Researcher: Which surface does this minibinder cover? The target is a NifU N-terminal domain-containing protein of the NIF system for FeS cluster assembly, from Ecdysozoa.

Target sequence: VVDHYENPRNVGSFDKKDKNVGTGLVGAPACGDVMKLQIRVDDNGKIIDAKFKTFGCGSAIASSSLATEWVKGKSLDDAGKIKNSDIAKELCLPPVKLHCSMLAEDAIKAALEDYKIKQQN

Starting binder: PPPFVFNPYDKSPENRIRYEGMARLLEALIERVEAEGGSPDAELHLEFLREALEEVREVIAEL

Predicted complex (target, then binder):
């Protein structure tokens, strides 16, 4: 947790209008966390880059940071298999912070869905 | 209040309440950061939060 909180990976953004970019925007009102996660996908359906911006606690930042690291190099299907429990276990999140990993999973799914919809148009 | 996932393609009327709730959260967070202001981190947070709010408002206007 501390490593990803103090040294977040992949902070930044892509152009959301880029057809090859999928964007997920999620939030948790009870905790005041807002997370944006973006993926860039190549012609073979492989995630070649990922970026995030997060407003929230250290666990939210760490979950976003880890999520962007894990999706890089994966197919869309494999990235969709990443679960909040995997993120929480890797970061050793305490029970009161588990919602941060849930939010990160939701952000990944939203980014994948956005990308998929863009390919249909 | 439950977490939300913003879907700019789902413009069903039942989502209006959810998207308006997201906009209110973002507005409240922006107000908080502005009131506490003055740091370089505050400006980066405001830029992100305002960008997110604009995205949500664009979809609300299309509902």
């Amino acid at each position: 947790v501390v490593d990803h909180y103090e040294n977040p990976r992949n902070v930044g953004s892509f152009d959301k209008k880029d057809k090859n970019v999928g964007t997920g925007l999620v939030g948790a009102p009870a905790c005041g966390d807002v997370m944006k996660l973006q993926i860039r996908v190549d012609d073979n359906g492989k995630i070649i880059d990922a970026k995030f911006k997060t407003f929230g606690c250290g666990s939210a930042i760490a979950s976003s940071s880890l999520a962007t690291e894990w999706v890089k190099g994966k197919s869309l299907d494999d990235a969709g298999k990443i679960k909040n429990s995997d993120i929480a276990k890797e970061l050793c999140l305490p029970p009161v912070k588990l919602h941060c990993s849930m939010l990160a999973e939701d952000a990944i799914k939203a980014a994948l869905e956005d990308y998929k919809i863009k390919q249909q148009n | 209040p439950p977490p939300f996932v913003f879907n700019p393609y789902d413009k069903s009327p039942e989502n209006r309440i959810r998207y308006e709730g997201m906009a209110r959260l973002l507005e409240a967070l922006i107000e908080r950061v502005e009131a506490e202001g003055g740091s370089p981190d505050a400006e980066l947070h405001l830029e992100f939060l305002r960008e997110a709010l604009e995205e949500v408002r664009e979809v609300i206007a299309e509902l």

Modeller: It covers one face of the target's sheet and reaches a neighbouring helix. Binder Phe4 and Phe6 extend the sheet through backbone hydrogen bonds to target Gly27 and Leu25, while the binder's two helices lie across target Leu25, Val34 and Phe55. All structures and binding effects here are computed, not measured.

Researcher: What happens in the first trial, Ala52 to Leu with Glu58 to Lys?

Modeller: The pair is predicted to bind worse than the start. In the binder's second helix, Leu52 meets target Leu25 just as alanine does, so its bulk gains no new partner. Binder Glu58 grazes target Lys16, whereas Lys58 has no lasting contact. Crowding or charge repulsion could be responsible.

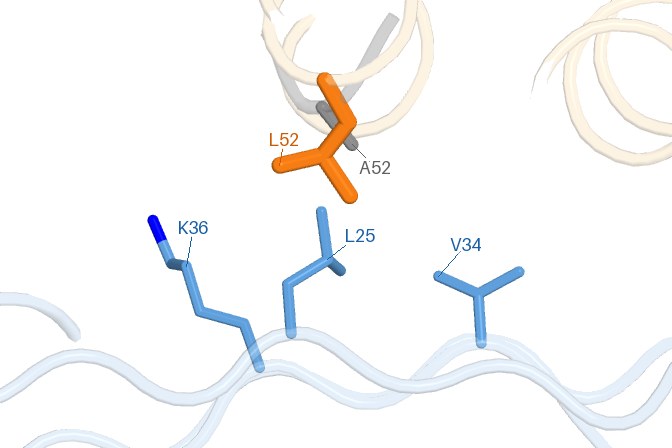
Binder Ala52 to Leu, with the old side chain gray, the new one orange, and target Leu25, Val34 and Lys36 blue. Each close-up shows one of several predicted models, with close polar atoms joined by dashes; only those that persist from model to model count as bonds in the text.

Researcher: What about Phe6 to Tyr with Leu49 to Asn?

Modeller: Predicted binding is far worse. In the start, binder Phe6 rests on target Leu25, and binder Leu49, in the second helix, on target Phe55. The variant cannot be placed reliably, so its contacts are unknown. Both replacements add polarity at hydrophobic contacts, and either could be at fault.

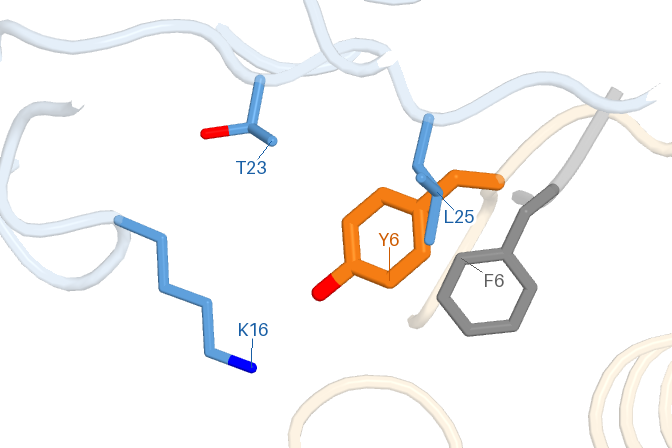
Binder Phe6 to Tyr, beside target Lys16, Thr23 and Leu25.

Researcher: And Phe6 to Val with Leu26 to Lys?

Modeller: This variant is also predicted to bind far worse, and its position on the target is uncertain. Valine offers target Leu25 less surface than phenylalanine, while lysine puts a charge where binder Leu26, in the first helix, covers target Val34. The trial cannot separate these possible causes.

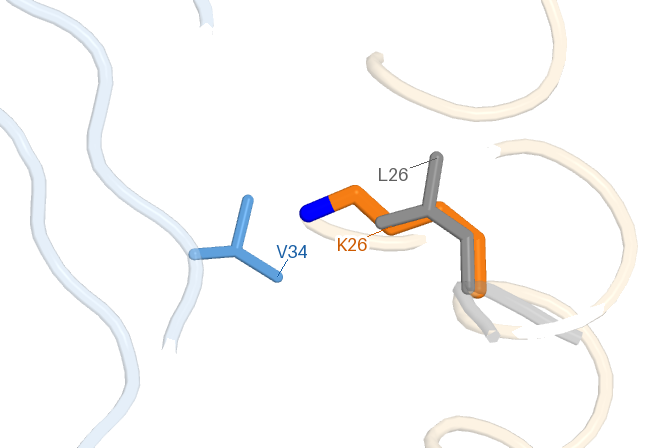
Binder Leu26 to Lys near target Val34, with the variant laid onto the earlier design's pose.

Researcher: How does Ala35 to Glu fare?

Modeller: It is predicted to bind about as well, so the start remains the running best. Neither side chain at this first-helix position holds a contact with the target. Elsewhere, binder Pro3 picks up target Ala28, with no evident benefit.

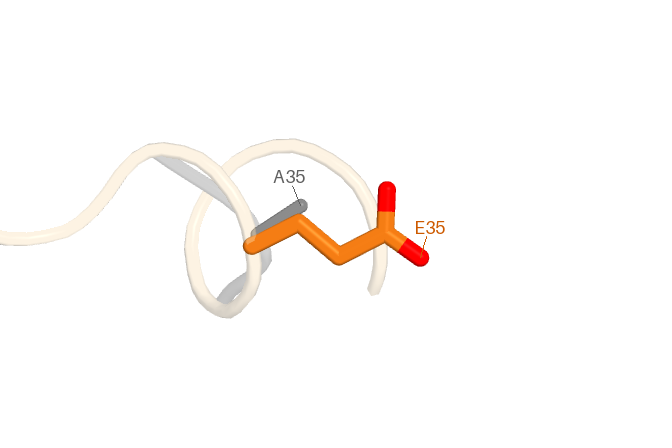
Binder Ala35 to Glu, with no target residue close enough to draw.

Researcher: What does Tyr9 to Asn do?

Modeller: The design is predicted to bind far better and becomes the running best. In the loop after the binder's strand, Tyr9 hydrogen bonds to target Asp114 and lies against it and target Ile117. Asn9 keeps a hydrogen bond to Asp114, adds one involving the backbone, and nestles against target Asp114 and Lys118. The shorter side chain may let the loop settle closer to the target's helix.

Other contacts change too. Binder Pro3, Asn7 and Pro8 gain target Leu103, Asp114 and Thr23, respectively. Binder Val5 leaves target Asp106, and binder Glu51 loses its salt bridge to target Lys36.

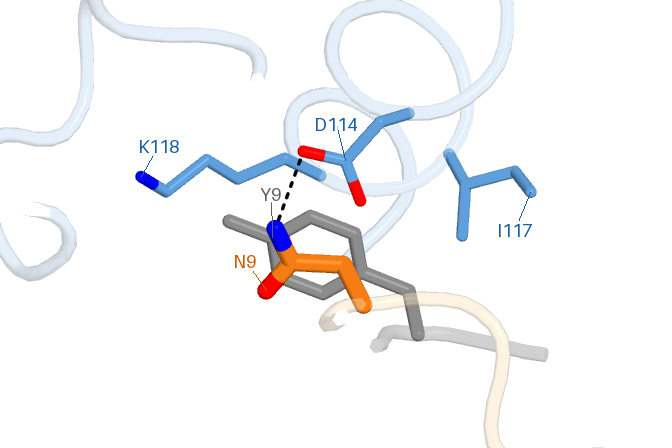
Binder Tyr9 to Asn near target Asp114, Ile117 and Lys118, with the old binder laid onto the new pose.

Researcher: With Asn9 carried forward, what comes of Phe48 to Trp?

Modeller: That replacement is predicted to bind worse. From the second helix, binder Phe48 fits among target Val34, Lys36, Lys53, Thr54 and Phe55. Tryptophan keeps these partners except Lys36. Although some contacts form elsewhere, binder Pro3, Met22 and Ala52 lose target Leu103, Gly27 and Leu25, respectively, suggesting that the larger ring disturbs the surrounding fit.

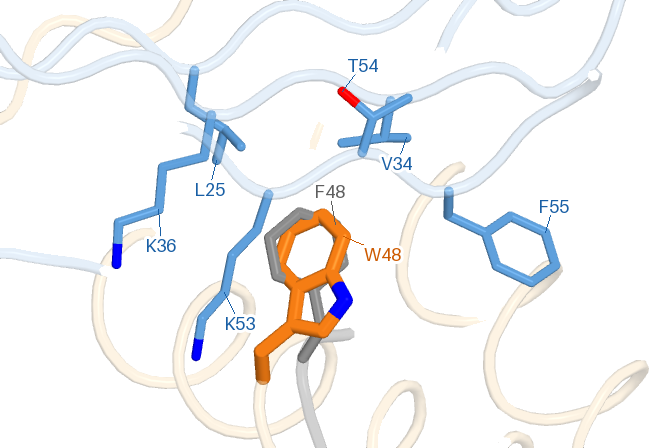
Binder Phe48 to Trp, among target Leu25, Val34, Lys36, Lys53, Thr54 and Phe55.

Researcher: And Glu55 to Asp?

Modeller: Predicted binding is essentially unchanged, and glutamate stays. Binder Glu55, in the second helix, forms salt bridges with target Lys16 and Lys36. The shorter aspartate keeps only Lys16, so the bridge to Lys36 appears dispensable.

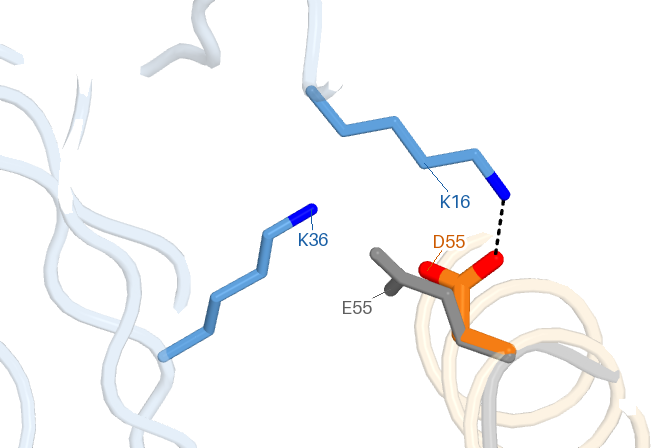
Binder Glu55 to Asp, beside target Lys16 and Lys36.

Researcher: How does the trial of Arg18 to Gln turn out?

Modeller: The variant is predicted to bind better, and Gln18 joins Asn9 in the running best. Neither arginine nor glutamine at this first-helix position engages the target consistently. The replacement removes a positive charge, but the contacts do not explain the gain.

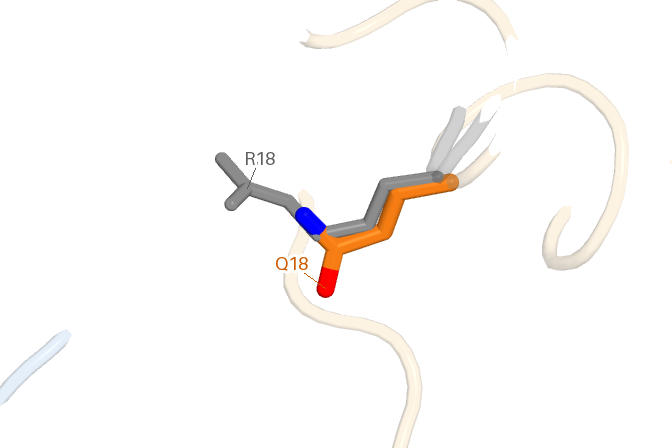
Binder Arg18 to Gln, with no target residue near enough to show.

Researcher: What about Asp10 to Phe?

Modeller: It is predicted to bind worse than the running best. Both residues lean on target Ile117 from the binder's loop, and binder Pro8 gains target Asp114, so the contacts offer no clear cause. Perhaps aspartate supports the loop's shape, or the ring is left too exposed to water.

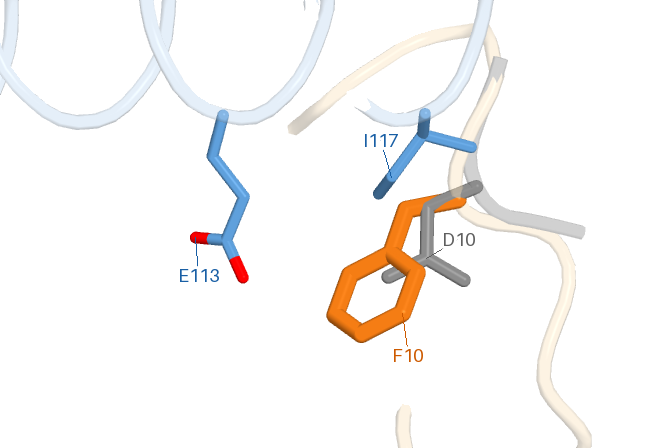
Binder Asp10 to Phe, beside target Glu113 and Ile117.

Researcher: What follows from His45 to Lys?

Modeller: The two designs are predicted to bind similarly, so histidine is retained. Either residue touches target Phe55 from the binder's second helix. Lysine's hydrocarbon stem may stand in for the histidine ring.

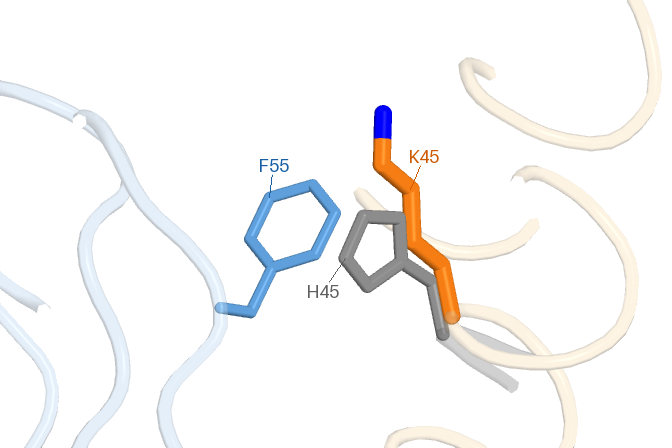
Binder His45 to Lys, next to target Phe55.

Researcher: And Ala42 to Val?

Modeller: Expected binding stays level, and the replacement is not kept. This position, early in the binder's second helix, has no stable target contact before or after, so the added hydrophobic surface probably has nothing on the target to cover.

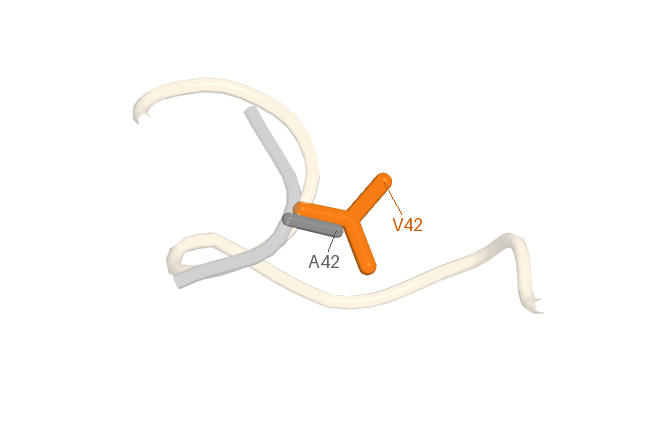
Binder Ala42 to Val, with no target residue within drawing range.

Researcher: What does Ala35 to Glu do alongside Asn9 and Gln18?

Modeller: Again it makes no appreciable difference to predicted binding, and alanine stays. Both residues remain off the interface, where a negative charge seems to be tolerated.

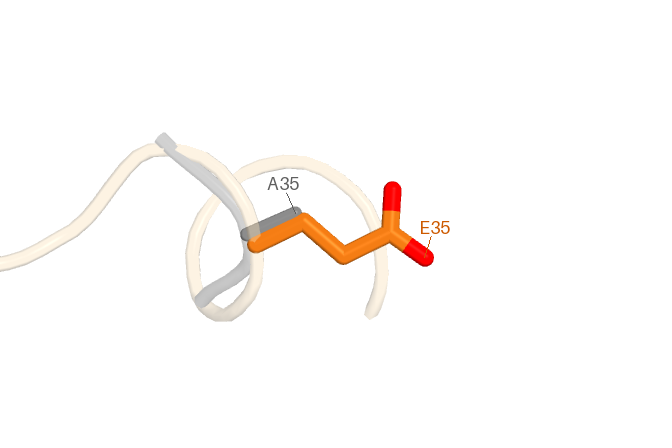
Binder Ala35 to Glu, without any target residue close enough to appear.

Researcher: How about Glu58 to Asp?

Modeller: It is predicted to bind about equally well, leaving the running best unchanged. In that design, binder Glu58 forms a salt bridge with target Lys16, which aspartate does not sustain. This bridge seems to contribute little, as is common when water competes for the charges.

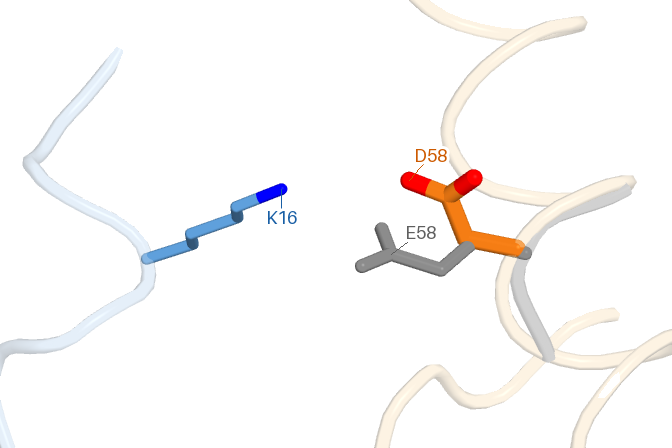
Binder Glu58 to Asp, near target Lys16.

Researcher: What happens with Leu29 to Glu?

Modeller: The design is predicted to bind far worse. Binder Leu29, in the first helix, sits against target Gly32 and Phe55. Glutamate keeps only Phe55, and the binder shifts. Its first helix finds some new contacts, but binder Asn7 and Pro8 lose target Asp114 and Thr23, and the backbone hydrogen bond between binder Asn9 and target Asp114 disappears. A charge on this hydrophobic patch is probably costly enough to unsettle the distant loop.

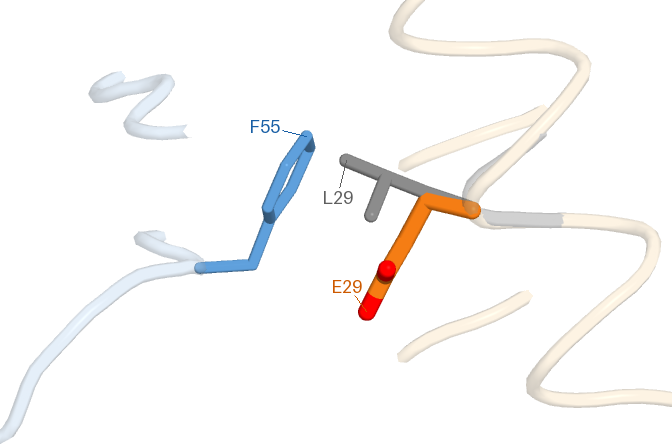
Binder Leu29 to Glu near target Phe55, with the old binder laid onto the new pose.

Researcher: And His45 to Phe?

Modeller: Modelled binding is much the same, so histidine remains. Phenylalanine contacts target Phe55, as histidine and lysine do. That such different side chains fare alike suggests an undemanding contact.

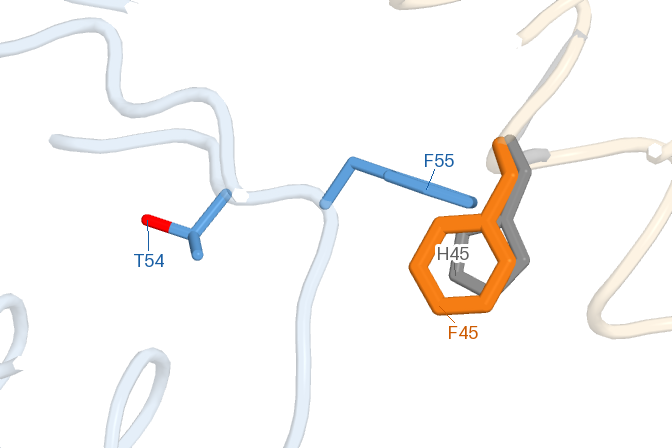
Binder His45 to Phe, beside target Thr54 and Phe55.

Researcher: What does Phe6 to Tyr do by itself?

Modeller: Alone, it is predicted to bind worse. Tyrosine preserves both the backbone hydrogen bond and the packing with target Leu25, and binder Pro8 gains target Asp114. No lost contact explains the result, though the hydroxyl may be poorly accommodated. The larger drop when it is paired with Leu49 to Asn hints that Asn49 also hurts, but that trial starts from a different design.

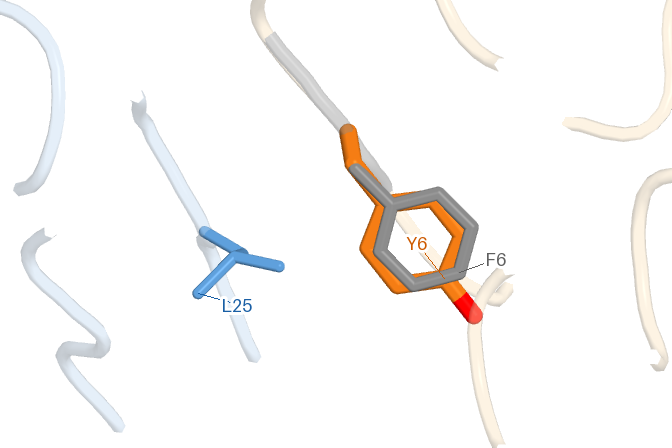
Binder Phe6 to Tyr, against target Leu25.

Researcher: What about Pro1 to Ser with Pro40 to Glu?

Modeller: Together they are predicted to bind better, and both enter the running best. At the binder's tip, Pro1 brushes target Ala30, while Ser1 lightly touches target Pro29 and Ala30. Binder position 40, at the start of the second helix, has no persistent target contact with either residue. These contacts hardly explain the gain, and neither replacement can take sole credit.

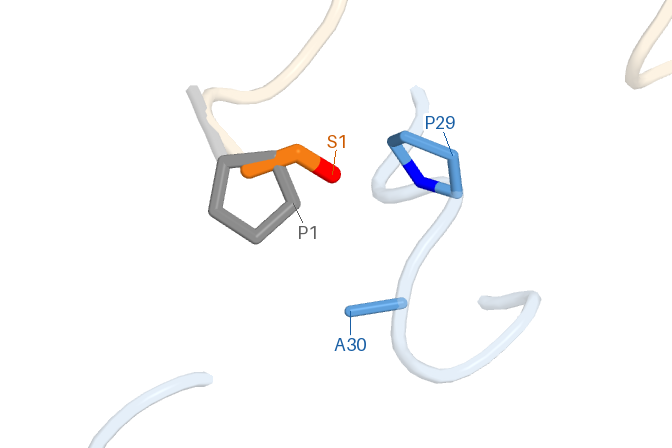
Binder Pro1 to Ser, near target Pro29 and Ala30.

Researcher: And Phe6 to Val with Phe48 to Trp?

Modeller: This combination is predicted to bind worse and is set aside. Binder Val6 keeps the backbone hydrogen bond and side-chain contact with target Leu25. Binder Trp48 again loses target Lys36, and binder Ala52 loses target Leu25, while the binder's own Leu25 gains target Val34. Since Trp48 is unfavorable alone, valine's share is unclear. The binder can still be placed with Val6, which tentatively implicates Lys26 in the earlier pairing.

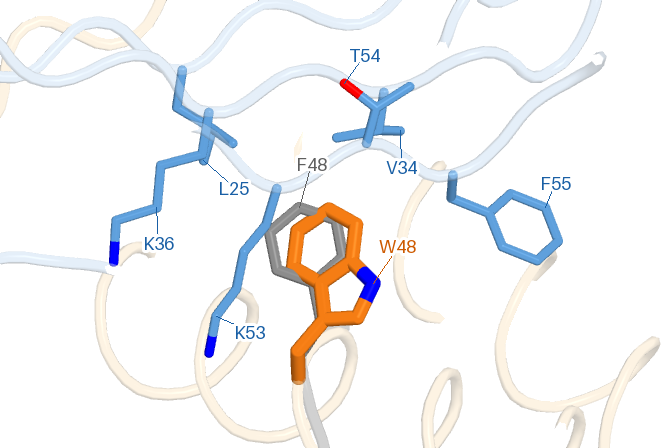
Binder Phe48 to Trp, surrounded by target Leu25, Val34, Lys36, Lys53, Thr54 and Phe55.

Researcher: Which design is best overall?

Modeller: It carries Pro1 to Ser, Tyr9 to Asn, Arg18 to Gln and Pro40 to Glu. It is predicted to bind far better than the start, with a confidently modelled interface.

Final binder: SPPFVFNPNDKSPENRIQYEGMARLLEALIERVEAEGGSEDAELHLEFLREALEEVREVIAEL

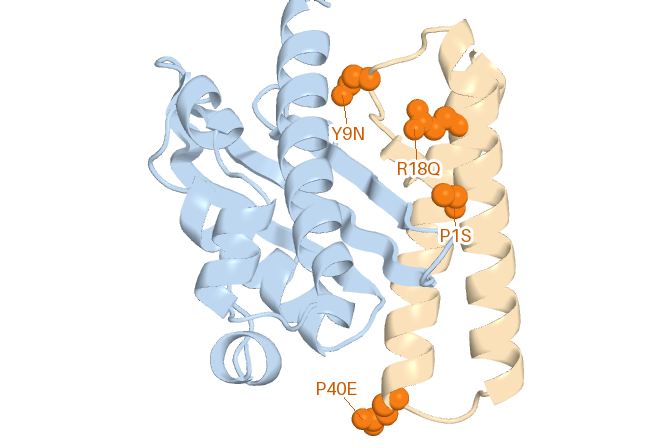
The whole final complex, with the target pale blue, the binder pale orange and the side chains that differ from the start as orange spheres.

Researcher: So what does this target want from a binder?

Modeller: The predictions favor a strand that pairs binder positions 4 and 6 with target Gly27 and Leu25, with phenylalanine preferred to tyrosine at 6. In the following loop, they favor a compact asparagine at 9, hydrogen bonded to target Asp114, and aspartate over phenylalanine at 10.

Across target Val34 and Phe55, they favor hydrophobic side chains of fitting size: leucine at binder position 29, phenylalanine at 48 and, less certainly, leucines at 26 and 49. Binder position 45 accepts varied chemistry, and either acidic residue serves at 55 or 58. Binder Gln18 and the pair Ser1 and Glu40 are favored for reasons the contacts leave open.

The predictions argue against putting charge on the hydrophobic patch, above all at binder position 29, and against extra bulk at 48 and possibly 52.